Side-chain substitutions in a minibinder against a UspA domain protein

The target was a UspA domain protein from Halobacteria.

Target sequence: MTDLLQRTLVPVKNSDDAIATCTALADYLDGDTKLVAILHVAEQTEGYMDHASPEALRERANELFALCGKQLDESLPVRTELRFGTDVVEEIAEAAVELDVDAIVFRPCSERRLTDLLSGDAERRLLRNAPCPVVTLSDDGGVSEVSA

Starting minibinder sequence: EITIEGDADGRSITFTIVARGRRGRRRLIRLTFPGNVTLDEALAALRRFLRSRSFRRFLRRLFGRSVRVDVDEFTERRDGGRVIRVATVTLRPR

Predicted complex (target, then binder):
């Protein structure tokens, strides 16, 4: 088994997540990196739908991918992947298998007060059902607790 | 200073790596292996990660200098159903 970070899947949900995760991951990547697959899942659940137009969703995804690219060395083998689905965890797991990654890289949003409120159930489901190791990164230097 | 703690609960194996740099900078890395990975396989993967160029690059950025990673491995049997300590990592100047 090779280094866990040679082929990675990096799910990103929003701009803060994209920047934080890719910034943290960049500290670990070098010329031996084989794949960095940045994945955005456009959720299709009822309720709070981001602009439903497929073109608007693609434009937003492209903005997220550009933010990730700014955090990563341009020499890295970055691939971007936009998927549509109703279950983000399921889409992440499927992409990990299809892209044959060594690990899924996940980082809680730094704006959370104590834990990743956005992904509490999603994180648990991903860790329970992931087809490969999950690497969770934190880059906050211990200042996340000062949100009070 | 780097500490590594393991937790094996029969469904998954998780290693939590806490690295403290200068001026209180703190980084946390958690490696979670799915349930079909044995403890021996997970420990081997952890060992490989700790000796990888990726981890050394991270340490260099955190400490501001090149460091040598010496891994002293030990595995304690479950104390009430969990692994308490996995490895001690020693940092040395190059």
């Amino acid at each position: 088994m090779t280094d866990l970070l040679q082929r990675t899947l990096v799910p990103v949900k929003n701009s803060d997540d994209a920047i934080a995760t890719c910034t943290a991951l960049a500290d670990y990547l070098d010329g031996d990196t084989k794949l960095v697959a940045i994945l955005h899942v456009a959720e299709q659940t009822e309720g709070y739908m981001d602009h439903a137009s497929p073109e608007a969703l693609r434009e937003r995804a492209n903005e997220l991918f550009a933010l990730c690219g700014k955090q990563l060395d341009e020499s890295l083998p970055v691939r971007t992947e936009l998927r549509f689905g109703t279950d983000v965890v399921e889409e992440i797991a499927e992409a990990a298998v299809e892209l044959d990654v060594d690990a899924i890289v996940f980082r809680p949003c730094s704006e959370r007060r104590l834990t990743d409120l956005l992904s509490g159930d999603a994180e648990r489901r991903l860790l329970r059902n992931a087809p490969c190791p999950v690497v969770t990164l934190s880059d906050d230097g211990g200042v996340s607790e000062v949100s009070a | 200073e780097i500490t590594i703690e393991g937790d094996a609960d029969g469904r998954s194996i998780t290693f939590t790596i806490v690295a403290r740099g200068r001026r209180g900078r703190r980084r946390l890395i958690r490696l979670t292996f799915p349930g079909n990975v044995t403890l021996d396989e997970a420990l081997a993967a952890l060992r490989r990660f700790l000796r990888s160029r990726s981890f050394r690059r991270f340490l260099r950025r955190l400490f501001g200098r090149s460091v040598r990673v010496d891994v002293d491995e030990f595995t304690e049997r479950r104390d009430g159903g969990r692994v308490i300590r996995v490895a001690t990592v020693t940092l040395r100047p190059r």

All structures described here were modelled, and every effect on binding comes from a calculation rather than an experiment.

The first trial made the substitutions T32I/F58G in the binder. T32, on the third strand, lay against target L127 and formed a backbone hydrogen bond with target V134. F58, on the second helix, rested on target Y28. The pair was predicted to be helpful, and the variant became the parent, the design on which further substitutions were made. I32 kept both contacts and added nonpolar contact with V134, while G58 only grazed target D27 and Y28. Isoleucine is branched like threonine and well suited to a strand, but lacks the hydroxyl, so it may fit this hydrophobic patch better. Its contribution could not be separated from that of removing the ring at position 58.

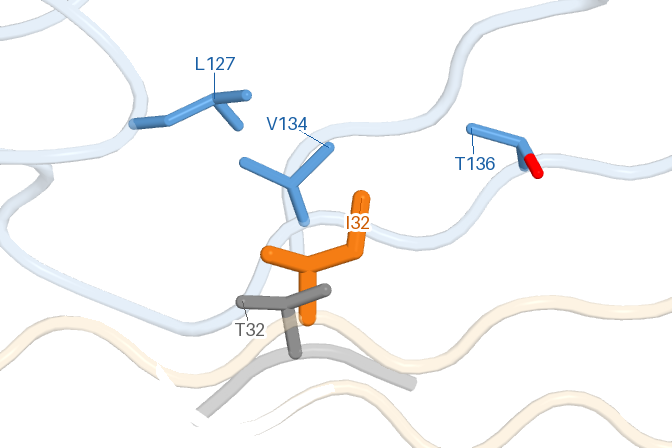
T32I beside target L127, V134 and T136, with the old side chain in gray, the new one in orange and the target residues in blue. Here and below, any dashes link polar atoms that lie close in one sampled model; the discussion ignores those that don't recur across predictions.

Trial 2 introduced I29R/L31W on the same strand. In the parent, I29 sat against target Y28 and L137, and L31 against target L4 and V135. The variant was predicted to bind far worse and was discarded. It could not be placed on the target with confidence, so no new contacts could be assigned. A charged arginine among hydrophobic groups would be costly, and tryptophan may have been too large for the space leucine filled. Either could explain the loss.

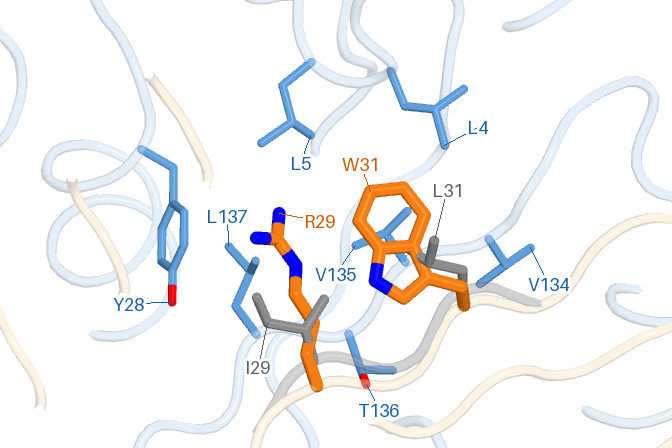
I29R/L31W with target residues including L4, Y28, V135 and L137.

Trial 3 combined P34Y/F49S. P34, in the loop after the third strand, touched target A130 and C132, while F49, on the first helix, leaned on target L5. The calculation strongly disfavored this pair, and the parent was retained. Again no reliable binding arrangement emerged. Serine cannot cover a leucine as a phenyl ring does, and tyrosine replaces a compact, rigid loop residue with a bulky one. Both were plausible causes, but neither was tested alone.

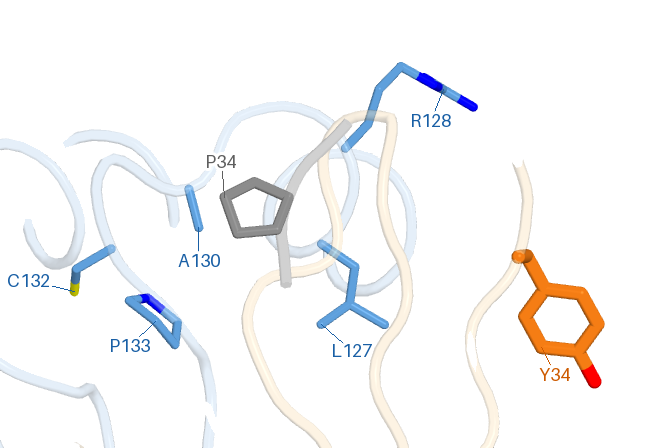
P34Y, with the variant laid onto the earlier design's pose, near target L127, R128, A130, C132 and P133.

Trial 4 made the single substitution R25K, at a third-strand position with no steady target contact. It was predicted to be harmless but offered no gain, and was not kept. The lysine only brushed target D140. Exchanging one long, positive side chain for another at the margin of the interface probably left little for the target to distinguish.

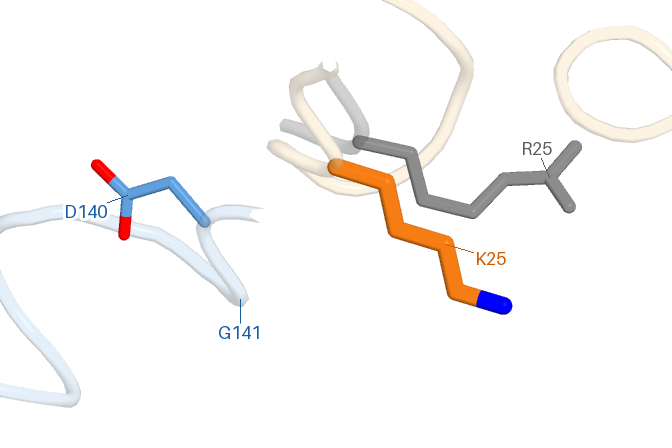
R25K near target D140 and G141.

In trial 5 the substitutions were E1S/L28R. E1, at the start of the first strand, had no lasting contact with the target, and L28, on the third strand, was hydrogen bonded through its backbone to target S138. This variant was superior by the score and became the parent. R28 preserved the backbone bond and formed salt bridges with target E111 and D140, whereas S1 remained out of contact. Elsewhere, binder R30 gained a hydrogen bond and side-chain contact with target T136, and binder R53 reached target D32. A positive side chain within reach of acidic groups was the likeliest source of the gain, although L28R was not tried by itself.

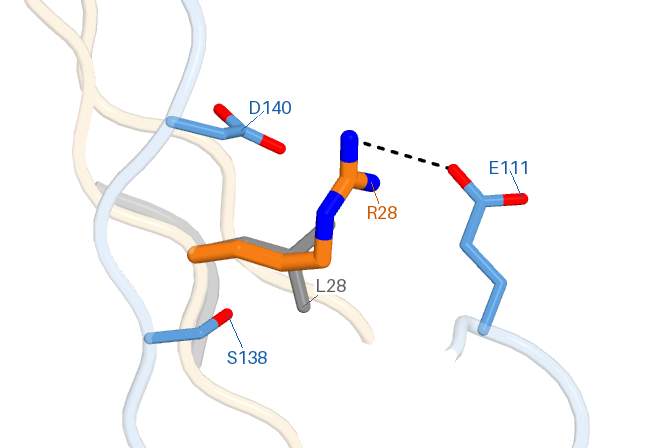
L28R with target E111, S138 and D140.

Trial 6 tested A19Q/A44R, on the second strand and first helix respectively. Neither alanine had a steady contact with the target. The calculation was essentially indifferent to the pair, and the parent stood. Although much longer, the new side chains did not engage the target either, which probably explains why their added polarity and charge mattered so little.

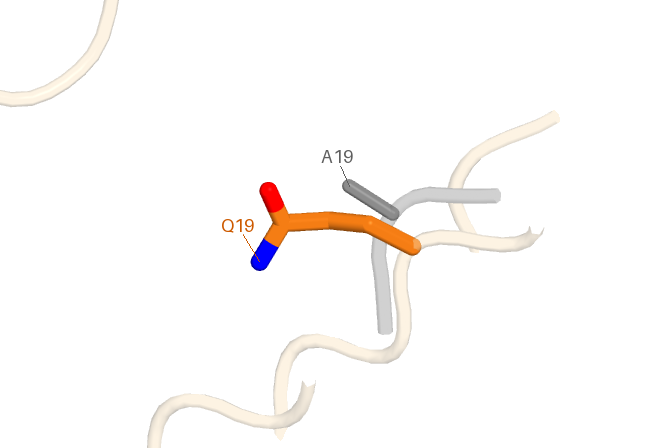
A19Q, with no target residue close enough to be drawn.

Trial 7 reversed a charge with R20E, at a second-strand site outside the interface. The variant was predicted to bind about as well as the parent and was set aside. E20 made no steady contact, but the salt bridge between binder R26 and target D140 disappeared. That bridge was apparently not critical.

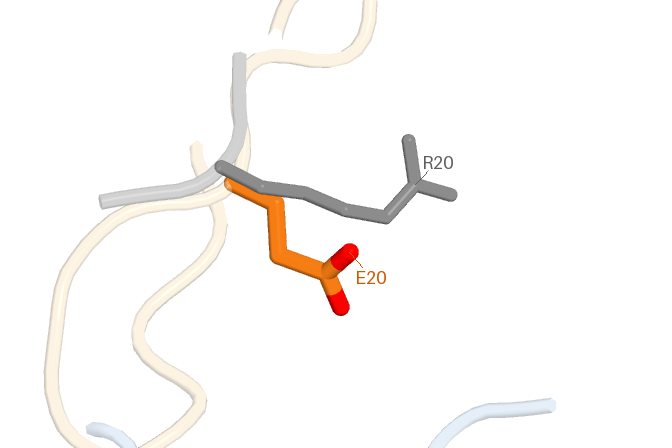
R20E, with no target residue near enough to appear.

Trial 8 paired S66N, in a loop, with V69A, on the fourth strand. Neither original residue was in regular contact with the target. The result was level with the parent by the score, and neither substitution was carried forward. The replacements also stayed clear of the target, and the model seemed to tolerate the small changes in side-chain size.

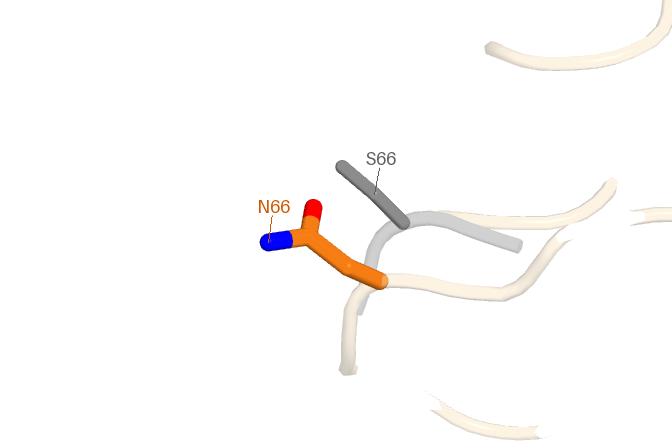
S66N, with no target residue within drawing range.

Trial 9 made I84L on the fifth strand, where the isoleucine had no steady partner on the target. This was predicted to be neutral, so the parent was unchanged. Leucine found no partner either. The two residues are isomers of similar hydrophobicity, and little effect would be expected from exchanging them outside the interface.

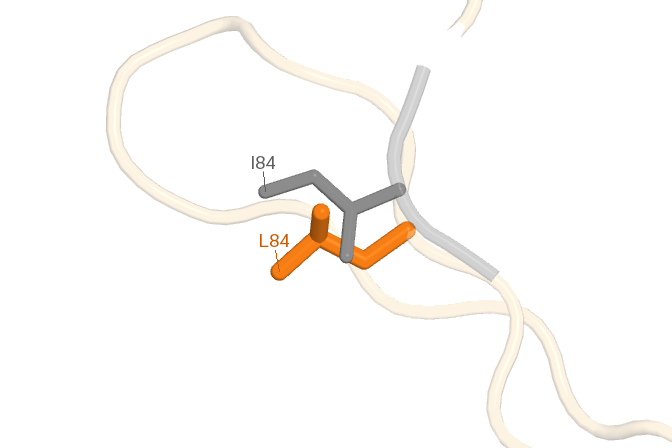
I84L, with no target residue close enough to be shown.

Trial 10 introduced R30Y/S52H. Binder R30, in the third strand, shared a backbone hydrogen bond with target T136, and its side chain also lay along that residue and hydrogen bonded to it. S52, in the loop between the helices, touched target D3. The pair was predicted to be very harmful and was rejected. The binder now sat differently on the target. Y30 had no steady contact, while H52 hydrogen bonded to the backbone of target P131 and lay against target C132 and P133. These new contacts evidently did not compensate for the lost arrangement. The tyrosine may have disturbed the strand pairing, or the histidine may have been too bulky beside D3.

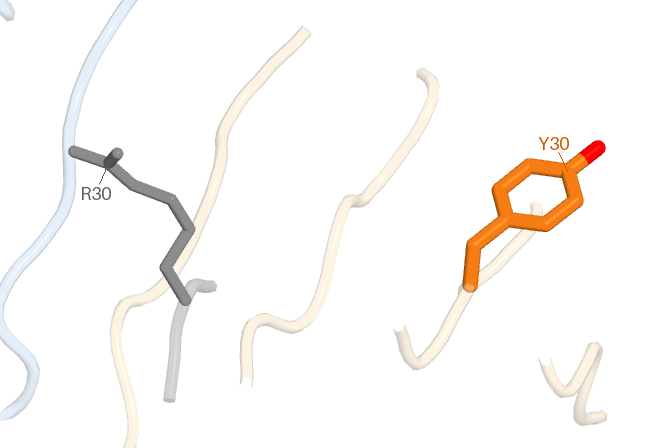
R30Y, with the old binder laid onto the new pose and no target residue close enough to be drawn.

Trial 11 made R85I at a fifth-strand position that had no steady contact with the target. The calculation favored the substitution, and it was adopted into the parent. I85 did not engage the target either, so the contacts do not explain the gain. Isoleucine has a high propensity for strands and might have steadied the binder's own sheet, but this is conjecture.

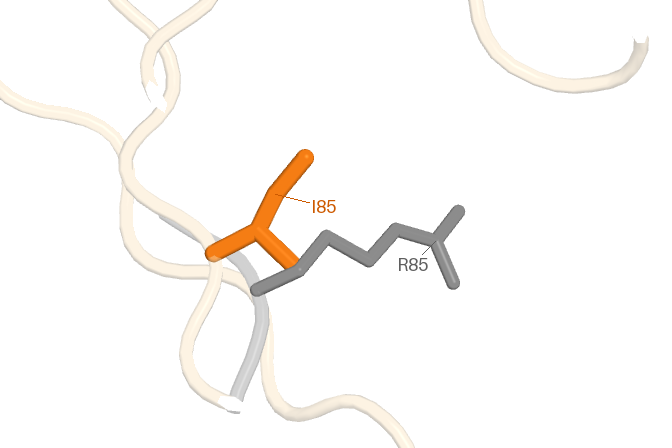
R85I, with no target residue near enough to be drawn.

Trial 12 tested R26M/S52N. R26, on the third strand, lay against target D140 and formed a backbone hydrogen bond with it, while S52 touched target D3. The variant was inferior by the score and was dropped. M26 kept the contacts of the arginine, and N52 added a hydrogen bond to D3. Binder R27, F33 and P34 also gained contacts. However, binder S54 lost its hydrogen bond to target D3 and its contact with target L5, and binder R57 drew away from target D27. The asparagine may have competed with S54 for D3, and methionine removed a positive charge beside an acidic residue. Both variants with a larger residue at position 52 thus fared poorly in the predictions, though each carried another substitution.

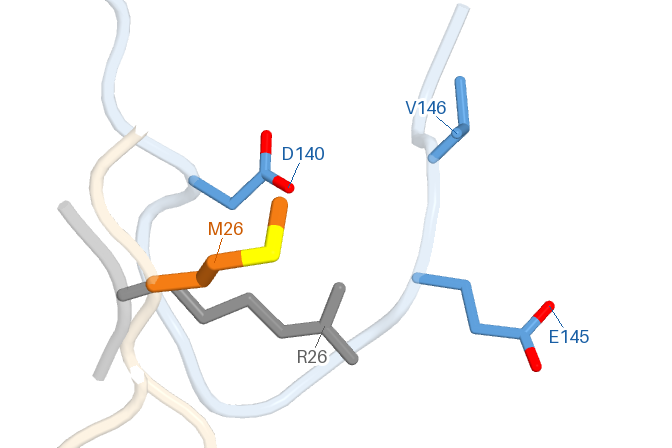
R26M with target D140, E145 and V146.

Trial 13 altered the second helix with F55L/R57Y. F55 only skimmed target Y28, whereas R57 stretched across target D27, Y28, L29 and D30. Predicted binding was about the same, and the parent was kept. L55 stayed at the fringe of Y28. Y57 retained contact with Y28 and D30, and binder G58 gained a backbone hydrogen bond with target D27. The tyrosine ring and the new bond may together have made up for the arginine's broader reach, suggesting that a charge was not essential here.

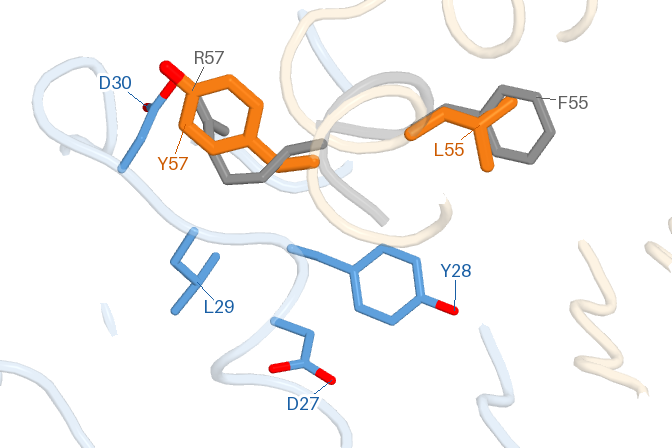
R57Y and F55L with target D27, Y28, L29 and D30.

Trial 14 made E73R on the fourth strand, at a site without steady target contact. The calculation neither favored nor disfavored it appreciably, and it was not retained. R73 formed no contact of its own. Although the target is rich in acidic residues, extra positive charge seemed to offer little where it had no partner.

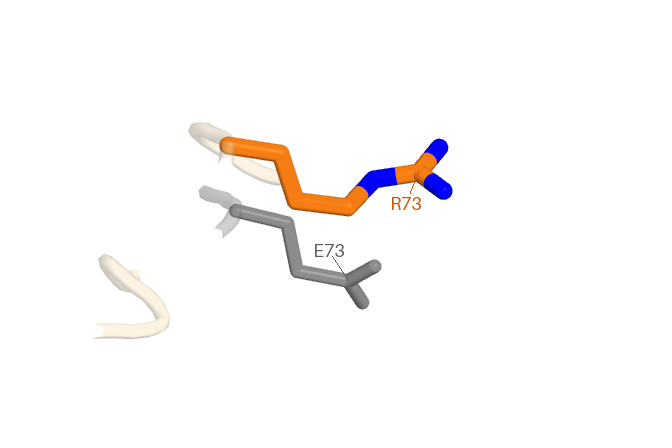
E73R, with no target residue within drawing range.

Trial 15 combined F33M/R48E. F33, at the end of the third strand, rested on target P133, and R48, on the first helix, had only a glancing contact with target T2. The pair was predicted to be harmless, without benefit, and the parent stood. M33 still covered P133, which binder P34 now touched as well, and E48 remained marginal. A flexible nonpolar side chain could apparently stand in for the aromatic ring.

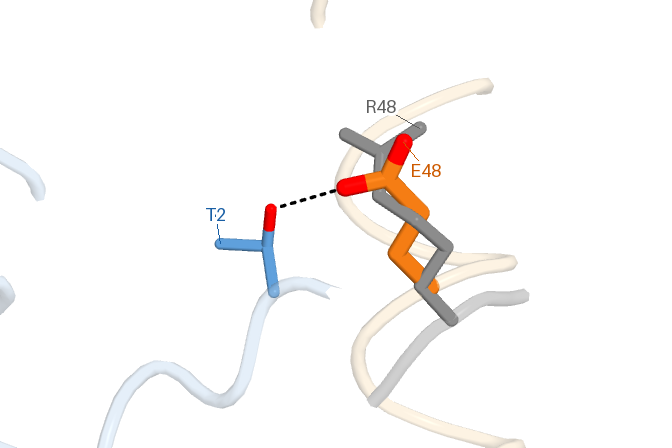
R48E near target T2.

Trial 16 introduced L43K/T75I, on the first helix and fourth strand respectively. Neither original residue had a steady contact with the target. This variant was predicted to bind better and became the parent. K43 and I75 also stayed out of the interface, but binder G58 gained a backbone hydrogen bond with target D27. The same bond had appeared in trial 13 without a net gain, so it is an incomplete explanation. An indirect effect through the binder's fold was possible, and could not be assigned to either substitution.

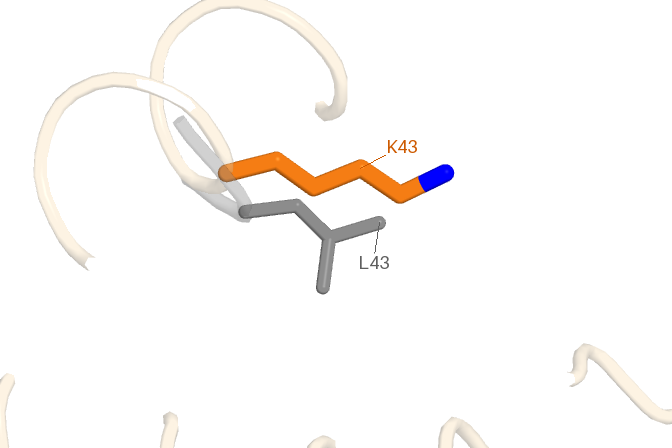
L43K, with no target residue close enough to appear.

Trial 17 made F55S, removing the second-helix ring that skimmed target Y28. The variant was comparable to the parent by the score and was not adopted. S55 still only grazed Y28, while the side-chain hydrogen bond from binder R30 to target T136 and the backbone bond from binder G58 to target D27 were lost. Together with trial 13, this suggested that position 55 contributed little, and that these particular bonds were not decisive.

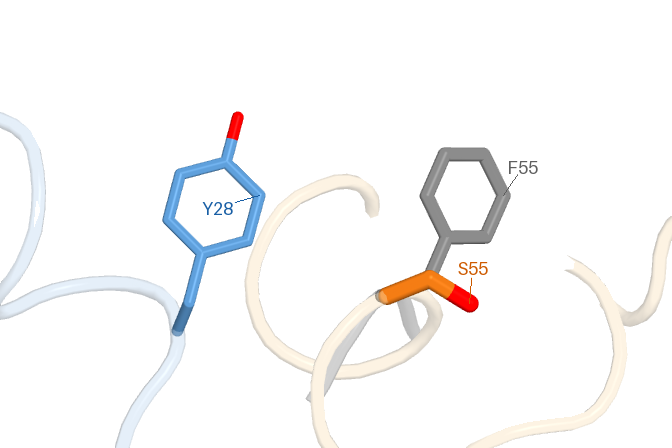
F55S beside target Y28.

The best design overall was therefore the product of trial 16, carrying E1S/L28R/T32I/L43K/F58G/T75I/R85I. It was predicted to bind far better than the starting design, and its interface was modelled with confidence.

Final sequence: SITIEGDADGRSITFTIVARGRRGRRRRIRLIFPGNVTLDEAKAALRRFLRSRSFRRGLRRLFGRSVRVDVDEFIERRDGGRVIIVATVTLRPR

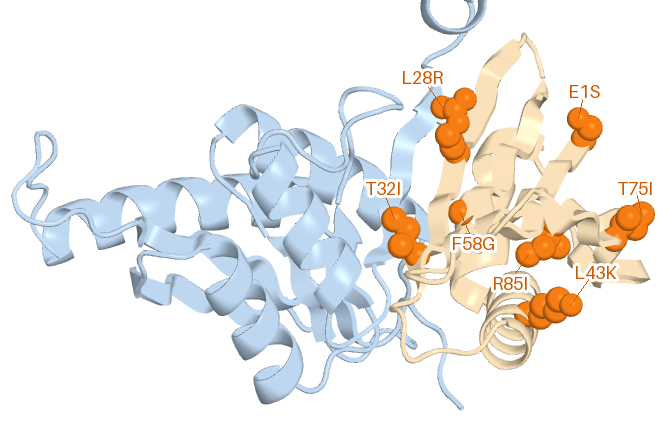
The whole final complex, with the target in pale blue, the binder in pale orange and the side chains that differ from the start as orange spheres.

For this target, the predictions favor a binder that extends its sheet, with the backbone of binder positions 26, 28, 30 and 32 hydrogen bonded to target D140, S138, T136 and V134. Along this strand they favor medium-sized hydrophobic side chains: I29 against target Y28 and L137, L31 against target L4 and V135, and I32 against target L127 and V134. Binder P34 and F49 extend the nonpolar surface, and either phenylalanine or methionine can serve at position 33. Arginines suit the acidic border, where binder R26, R27 and R28 meet target D140, D139 and E111, binder R27 and R61 meet target D27, and binder R53 meets target D30 and D32. The favored design also keeps R30 along target T136, and small serines at positions 52 and 54 beside target D3. Position 57 accepts arginine or tyrosine, and position 55 is permissive.

The predictions argue against charge or extra bulk at positions 29 and 31, disturbing P34 and F49, replacing R26 or R30, and enlarging S52, though each of these warnings rests on paired substitutions. Changes outside the interface were mostly neutral in the calculation, but a few were favored, so the supporting fold deserves attention once the strand pairing and hydrophobic contacts are in place.